# Sequence variation in a minibinder against an LtfC/p132/Gp6 beta-sandwich protein

The target was an LtfC/p132/Gp6 beta-sandwich domain-containing protein.

Target sequence: MMNTSRSWNPEIPWRGLTIYKGQDIDIAFRLRLAQRDDDGRIIARVLWTPPDGTTAYFEAYGKGHAPIQIPCNLDGSQVSTHIERTVLDTIDNGDEFWLWIKTPDTTNGNPKPMTRGPVTRVDPPSA

Starting binder sequence: HDMIEYIQVSTEPDGIRTITVIVGLDEYDKDYVPTTIIVPAGEDKTYIGTEIVNGKTYRVIIEAKKGEIPEVEVVEL

Here is the predicted structure of the unmutated complex.
């Protein structure tokens, strides 16, 4: 199942999020569709603009605190968010983050994960 | 089947930016090109580099302009 896009796909891209103390982050995704030849080989990756009404959000989970949800901005094929360091300070080393997209779908409006992964904090030593 | 480019910009209080880019290389994003660059405070930067993934060579181009999400291009050589 890992090689097909037409069935349930267990492959959510797994990426780590690294937070450096004292730094803001900007996260962006550019969405593309594969164009294929008759043999199924990808011949181009063209930008895909989600339908009007699409939303996306960043989410962080951890034990001992409520989930943190931050909406993303959508601009054409780009999904982005800026997260201030004061918000990032509330995310612990070992938490999980998820990035979600929800396209309009009158029959099945469920959000879809774009990526997820562990959060690693890189904090400098205390003076 | 959506394909994504992942771009993270971490900005220090003095304006130094660390930019991490991950670009998927196949239909399921199992192979990917990761690149990390550092841009000095107050500067724009054009990065051109080479990555080798599974025996194939890729040129990675990153345009990091102030106040903008970086633009990325990956081309198989």
């Amino acid at each position: 199942m890992m090689n097909t896009s037409r069935s349930w796909n267990p492959e959510i891209p797994w990426r780590g999020l690294t937070i450096y103390k004292g730094q803001d982050i900007d996260i962006a995704f550019r969405l593309r569709l594969a164009q294929r030849d008759d043999d199924g080989r990808i011949i181009a990756r063209v930008l895909w603009t989600p339908p009007d009404g699409t939303t996306a959000y960043f989410e962080a989970y951890g034990k001992g605190h409520a989930p943190i949800q931050i909406p993303c901005n959508l601009d054409g094929s780009q999904v982005s968010t800026h997260i201030e360091r004061t918000v990032l300070d509330t995310i612990d080393n070992g938490d999980e983050f998820w990035l979600w997209i929800k396209t309009p779908d009158t029959t099945n409006g469920n959000p879809k994960p774009m990526t997820r992964g562990p959060v690693t904090r890189v904090d400098p030593p205390s003076a | 089947h959506d394909m994504i480019e992942y771009i993270q910009v971490s900005t220090e209080p003095d304006g130094i930016r660390t930019i991490t880019v991950i670009v998927g290389l196949d239909e399921y994003d199992k192979d990917y090109v990761p690149t990390t660059i550092i841009v000095p405070a107050g500067e724009d930067k054009t990065y051109i580099g080479t990555e080798i993934v599974n025996g194939k060579t890729y040129r990675v181009i990153i345009e990091a302009k102030k106040g903008e999400i970086p633009e990325v291009e990956v081309v198989e050589l």

All structures were computed rather than measured, so every effect on binding is a prediction.

## 1. D2I

Binder D2, in the N-terminal loop, only grazed target R32 and L33. Its mutation to isoleucine was predicted to be strongly advantageous, and this variant became the template, the design on which further mutations were made. I2 rested against target L31 and W48, a hydrophobic patch that probably suited it better than a carboxylate.

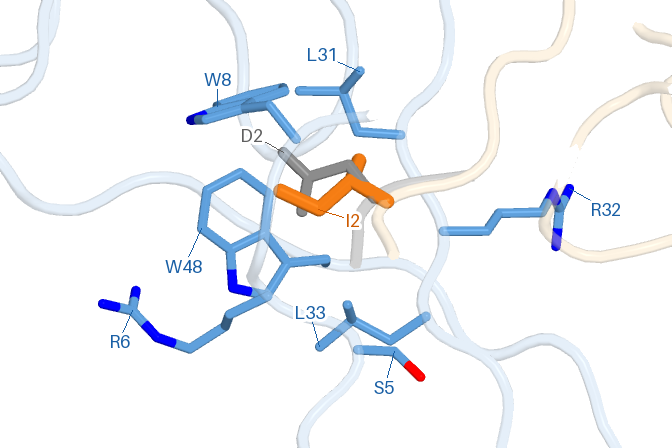
D2I beside target L31 and W48, with the old side chain gray, the new one orange and target residues blue. These views use one predicted model apiece and draw its polar contacts as dashes; a bond that most other predictions lack is treated as absent in the text.

## 2. H1E, I2D, I7V, Y28D

I2 contacted target L31 and W48, and I7, in the binder's first strand, paired with the target A28 backbone. Loop residues H1 and Y28 made only glancing contacts. The combination was predicted to be severely damaging. E1 bonded to target A34 and R36, V7 kept its pairing and D28 stayed peripheral. D2 left the hydrophobic patch for target W8, a likely cost given variant 1.

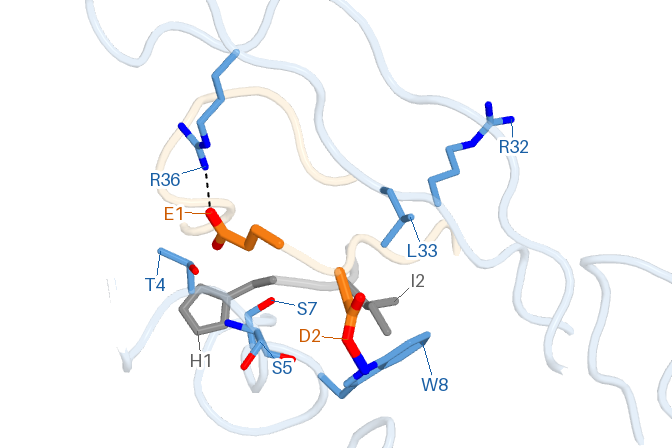
I2D and H1E near target W8 and R36.

## 3. M3E, Y6Q, E12K, T18I

Along the first strand, M3 touched target R32, A34 and R45, Y6 touched target W14, I27 and F29, and E12 met target Q23. Second-strand T18 brushed target Y20. These mutations were predicted to be tolerated, and the template was retained. E3 formed a salt bridge with target R36, Q6 hydrogen-bonded to the target G16 backbone, and I18 leaned on target Y20. Such gains may have offset reduced packing at binder positions 3 and 6.

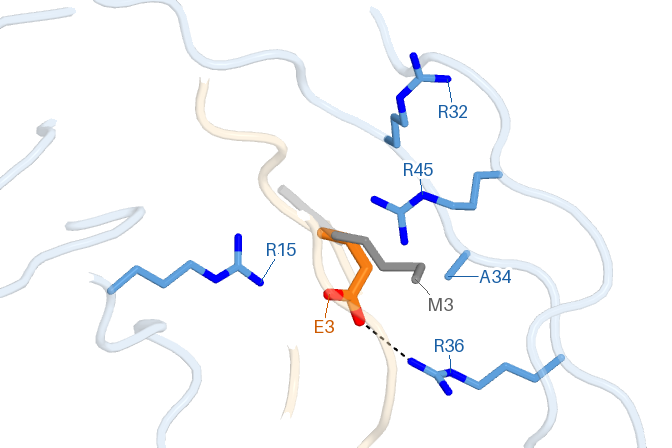
M3E among target R32, A34, R36 and R45.

## 4. E5W, Y6F, S10Y, G24A

E5 formed salt bridges with target R30 and R32, Y6 lay against target W14, I27 and F29, and S10 met target Y20. Second-strand G24 scarcely reached the target. Together, the mutations were predicted to be damaging. W5 lay on target R32 without either salt bridge, F6 exchanged target W14 for L17, and Y10 added target I25. No single cause could be separated.

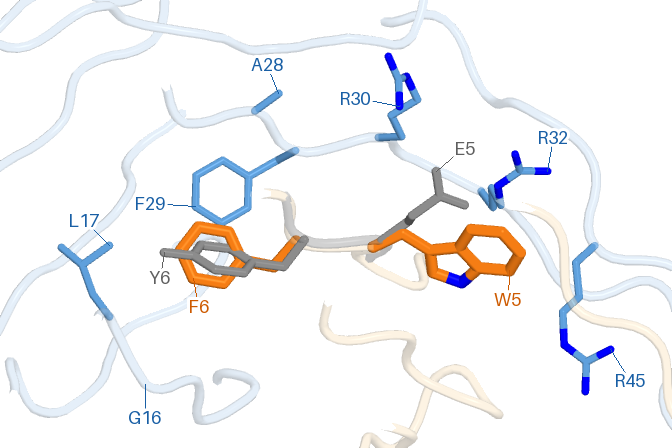
Y6F and E5W with target L17, F29, R30 and R32.

## 5. L25G

Binder loop residue L25 had no lasting contact with the target. Glycine here was predicted to be damaging. G25 only brushed target R15, but the binder shifted and its E5 lost the salt bridge to target R30. A more flexible loop may have disturbed the interface indirectly.

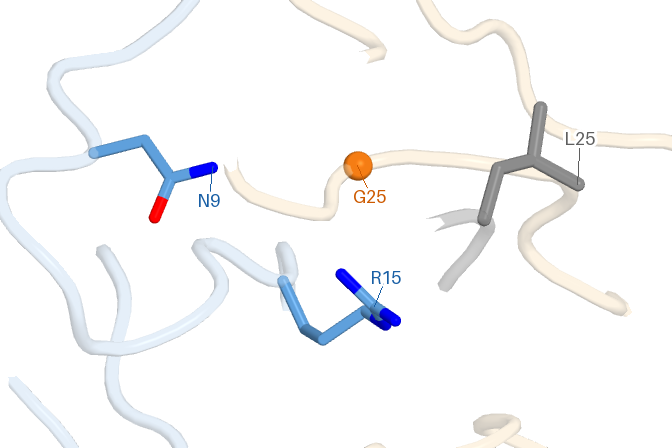
L25G near target N9 and R15, with the old binder laid onto the new pose.

## 6. I2L, M3V, E27D, Y28F

I2 touched target L31 and W48, and M3 touched target R32, A34 and R45. In a binder loop, E27 paired with target R36 and Y28 grazed target N9. This set was predicted to be damaging. D27 and F28 preserved those loop contacts, whereas L2 lost target W48 and V3 kept only its backbone bond. Shape and reach therefore seemed to matter alongside hydrophobicity.

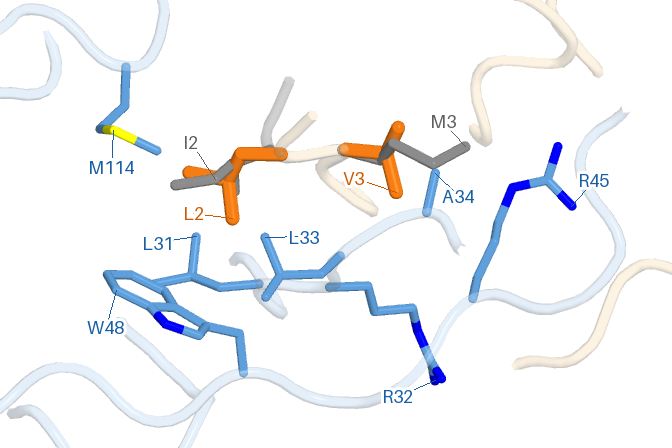
I2L and M3V beside target L31, R32, R45 and W48.

## 7. I69F

I69, in a late binder loop, sat against target A28. Enlarging it to phenylalanine was predicted to be damaging. F69 also reached target D26, but the pose moved and binder P70 lost its backbone hydrogen bond to target R30. The ring was possibly too bulky for the original arrangement.

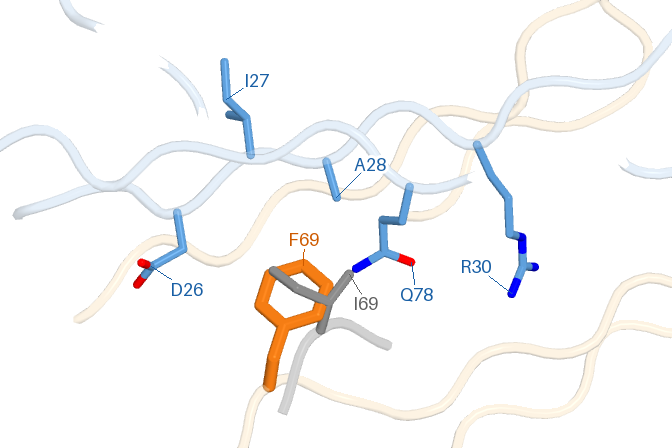
I69F with target D26, A28 and R30.

## 8. Y6P

Y6 contacted target W14, I27 and F29 from the middle of the first strand. Proline was predicted to be highly damaging. P6 lost target I27, while binder P70 and E71 lost their bonds to target R30. Proline lacks an amide hydrogen and constrains the backbone, so it probably distorted the strand.

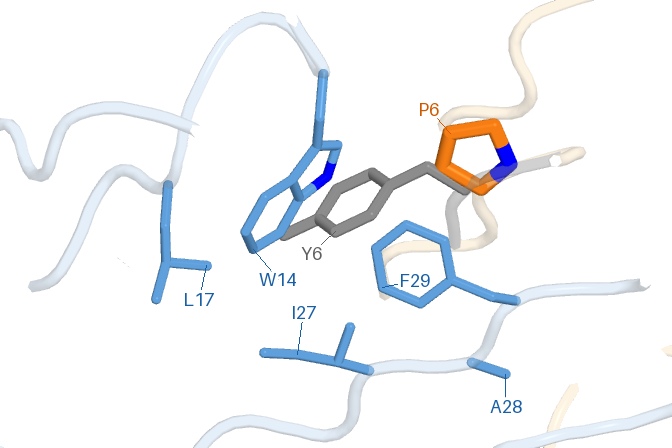
Y6P beside target W14, I27 and F29.

## 9. H1E, S10E, T11G, E12D

H1 hardly engaged the target. Toward the first strand's end, S10 touched target Y20, T11 paired with the target D24 backbone, and E12 touched target Q23. The variant was predicted to be severely damaging. Although E1 bonded to target A34 and R36 and E10 kept its contact, G11 and D12 disengaged. This suggested fraying of the strand, consistent with the low strand propensity of glycine and aspartate.

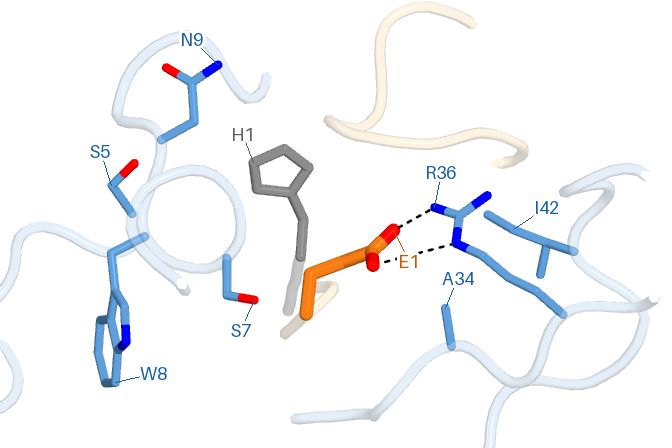
H1E near target A34 and R36.

## 10. E5R, Q8S, T11V, P70I

E5 paired with the charges of target R30 and R32, while binder Q8, T11 and P70 hydrogen-bonded to target T18, D24 and R30, respectively. Replacing all four was predicted to be highly damaging. The binder could not be placed reliably, leaving its contacts unknown. Repulsion between R5 and the target arginines was one plausible contributor.

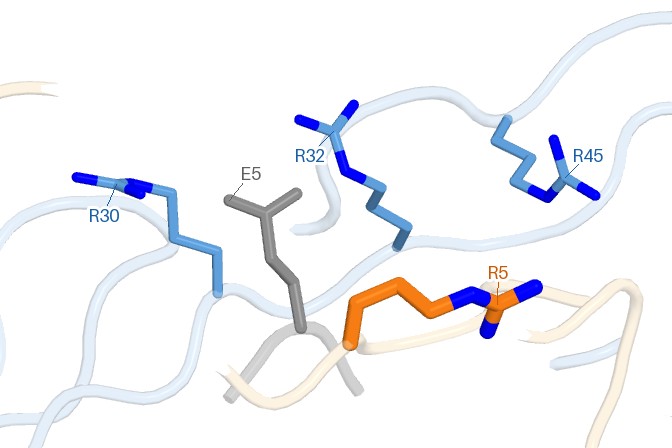
E5R near target R30 and R32, with the variant laid onto the template's pose.

## 11. H1F, I4V, P13A, Y28F

First-strand I4 nestled against target F29 and M114, whereas binder loop residues H1, P13 and Y28 were marginal to the interface. The mutations were predicted to be strongly damaging. V4 nevertheless kept both partners and added target L31, and F1 paired with the target A34 backbone. A13 and F28 made little or no contact. The contacts did not explain so large a loss.

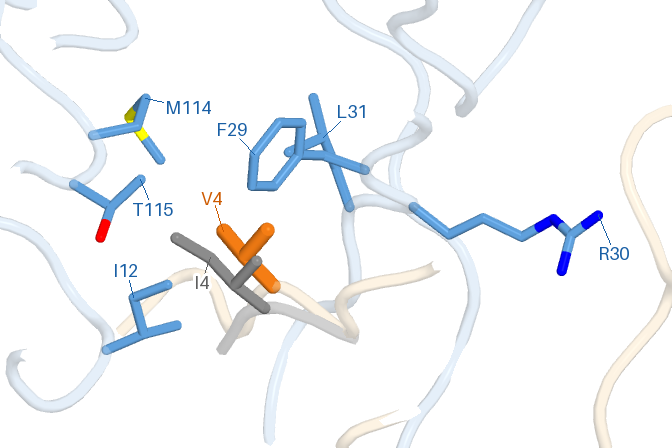
I4V among target F29, L31 and M114.

## 12. I2A, Y6L, I7E, D29S

I2 covered target L31 and W48, Y6 covered target W14, I27 and F29, and I7 paired with target A28. Loop residue D29 skimmed target N9. This combination was predicted to be severely damaging, and no dependable pose emerged. Shrinking two packing side chains while charging a hydrophobic strand position may have been responsible.

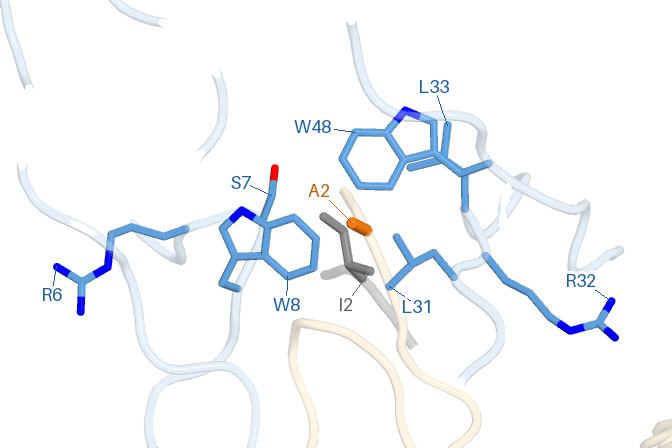
I2A with target L31 and W48.

## 13. E5W, Y6R

E5 held salt bridges to target R30 and R32, and Y6 touched target W14, I27 and F29. The pair was predicted to be advantageous and entered the template. In a shifted pose, W5 rested on target R32, while binder R6 hydrogen-bonded to the target G16 backbone and still touched target I27 and F29. Binder residues 2 to 4 also gained packing. Arginine's aliphatic stem and polar tip plausibly suited this mixed surface, although neither mutation was tested alone.

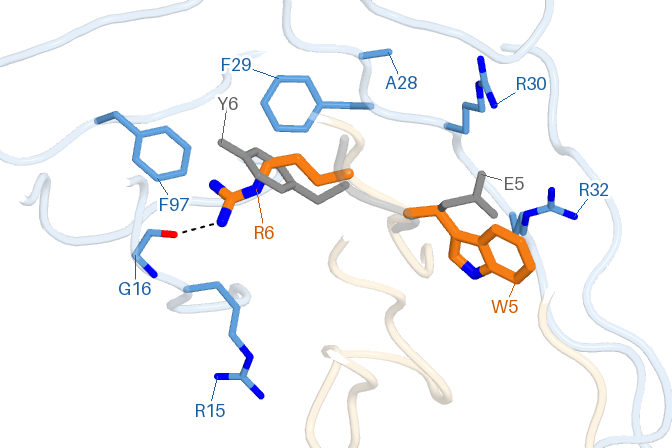
Y6R and E5W with target G16, F29, R30 and R32.

## 14. M3D, S10K

M3 now spanned target R32, L33, A34 and R45, and S10 touched target Y20. Changing both was predicted to be highly damaging. D3 gained a salt bridge to target R45 but gave up its other packing, and binder L25 lost its backbone bond to that arginine. K10 added contacts with target T18 and I25. The new interactions apparently could not replace methionine's broad coverage.

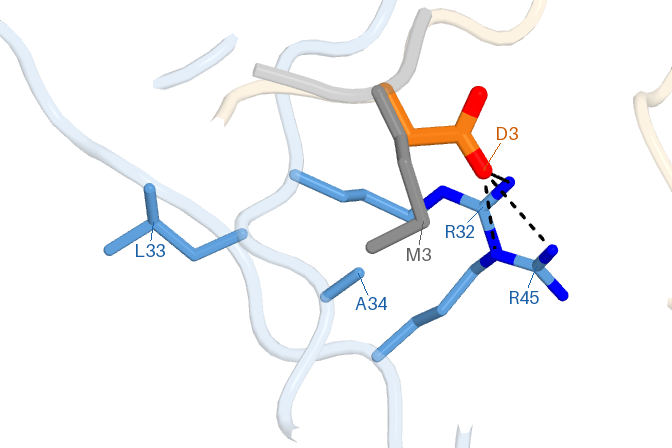
M3D beside target R32, L33, A34 and R45.

## 15. W5E, G24P, L25R, D29H

W5 lay on target R32, and G24 had no stable partner. The L25 backbone bonded to target R45, and D29 contacted target P13 and R15. Predicted to be advantageous, all four mutations passed into the template. E5 restored the salt bridge to target R32, P24 remained out of contact, and H29 kept target P13. R25 preserved the backbone bond despite bringing a like charge near target R45. The salt bridge and added packing by binder I4 and R6 may have helped, but no mutation could be credited individually.

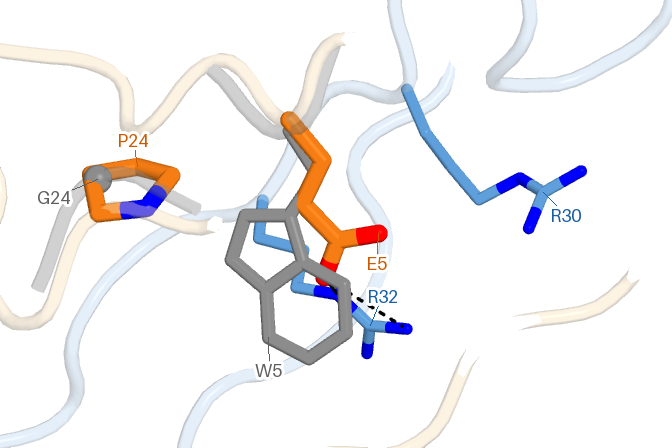
W5E and G24P, shown with target R30 and R32.

## 16. I2G, M3V, V9I, P70W

I2 and M3 covered target residues L31 to A34, R45 and W48. V9 paired with target D26, and P70 lightly touched target R30. The variant was predicted to be severely damaging. Its placement was too uncertain to assign contacts, but lost N-terminal packing would fit variants 2 and 6.

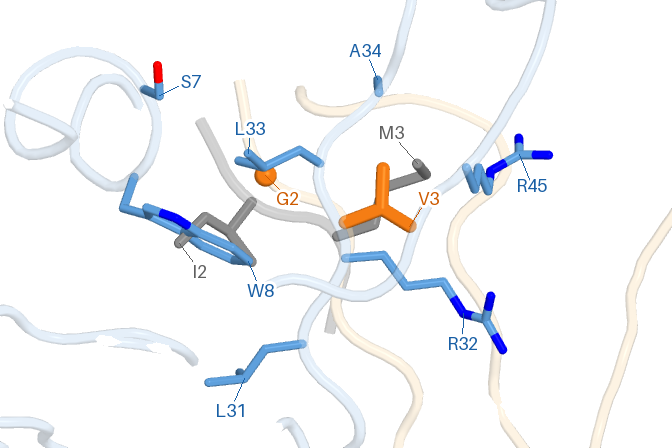
M3V and I2G near target L31, R32, A34 and R45.

## 17. P13N, R25W

Binder P13 skimmed target G22, and R25 bonded through its backbone to the like-charged target R45. These loop mutations were predicted to be damaging. N13 hydrogen-bonded to target R85, and W25 lay against target R45 without the backbone bond. That bond may have been worth more than relief of the repulsion, though the two mutations were not separated.

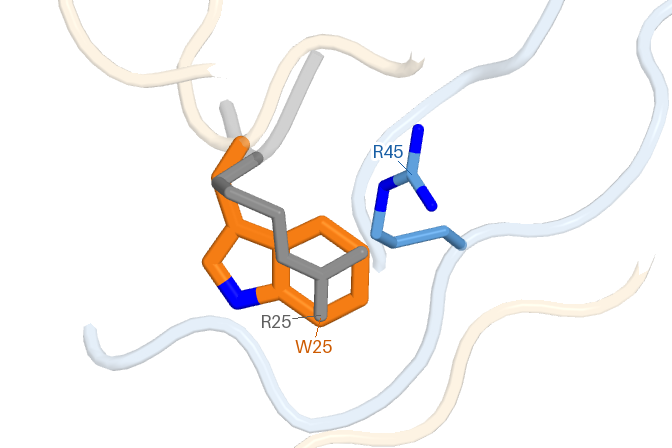
R25W beside target R45.

## 18. E5K, V9S

E5 formed a salt bridge with target R32, and binder E5 and V9 paired with the backbone of target R30 and D26, respectively. Their replacement was predicted to be strongly damaging. No trustworthy pose was obtained. Lysine may have been repelled by the target arginines, echoing variant 10, and serine may have destabilized the strand.

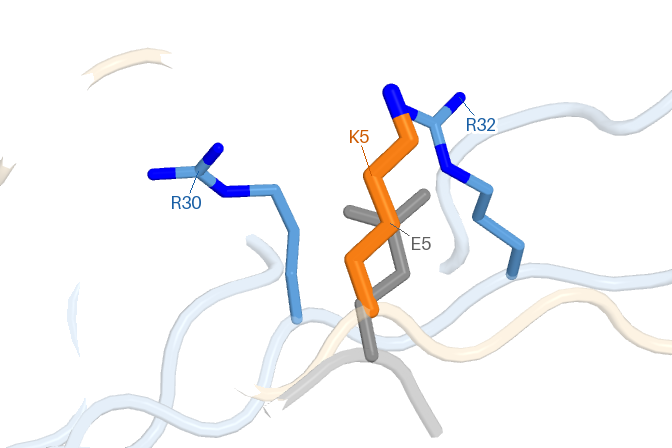
E5K near target R30 and R32, with the variant laid onto the template's pose.

## 19. E71Y

E71, in the binder's sixth strand, formed a salt bridge with target R30. Tyrosine was predicted to be tolerated, but it was not carried forward. Y71 made no persistent contact, and binder E5 took up a salt bridge with target R30, perhaps compensating.

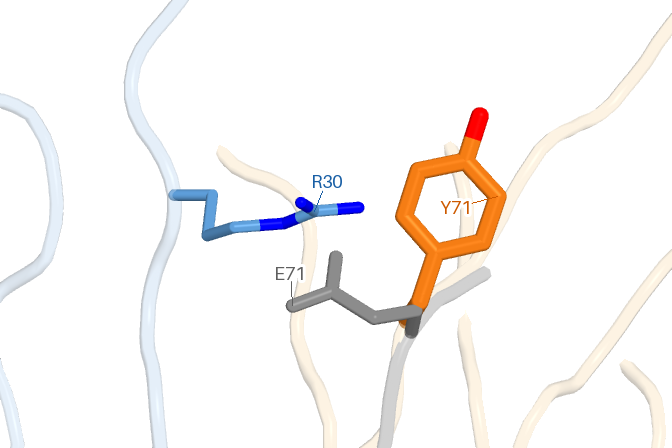
E71Y with target R30.

## What the target asked of a binder

The best design was variant 15, predicted to be far better than the start, with a confidently modelled interface. It carried D2I, Y6R, G24P, L25R and D29H.

Final binder sequence: HIMIERIQVSTEPDGIRTITVIVPRDEYHKDYVPTTIIVPAGEDKTYIGTEIVNGKTYRVIIEAKKGEIPEVEVVEL

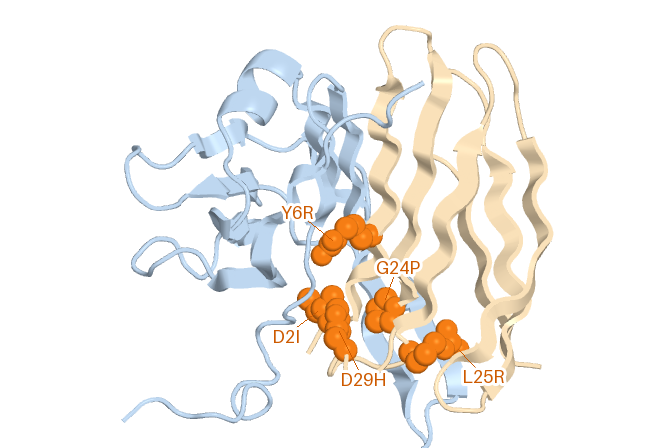
The final complex, with the target pale blue, the binder pale orange and side chains that differ from the start as orange spheres.

The predictions favored a first strand that extended the target's sheet, with binder positions 3, 5, 7, 9 and 11 pairing with the backbone of target R32, R30, A28, D26 and D24. Hydrophobic side chains anchored one end: isoleucine at position 2 on target L31 and W48, methionine at 3 across target R32 to A34 and R45, and isoleucine at 4 around target F29 and M114.

Position 6 appeared best served by a long side chain that could both cover target I27 and F29 and hydrogen-bond to the nearby backbone, as arginine did. Binder glutamates 5, 27 and 71 complemented target R32, R36 and R30, although tryptophan was accommodated at 5 and tyrosine at 71.

The predictions disfavored aspartate at position 2, proline at 6, glycine at 25 and phenylalanine at 69. Less directly, combined mutations argued against short side chains at 2 and 3, positive charge at 5, and poor strand formers at 9 to 12.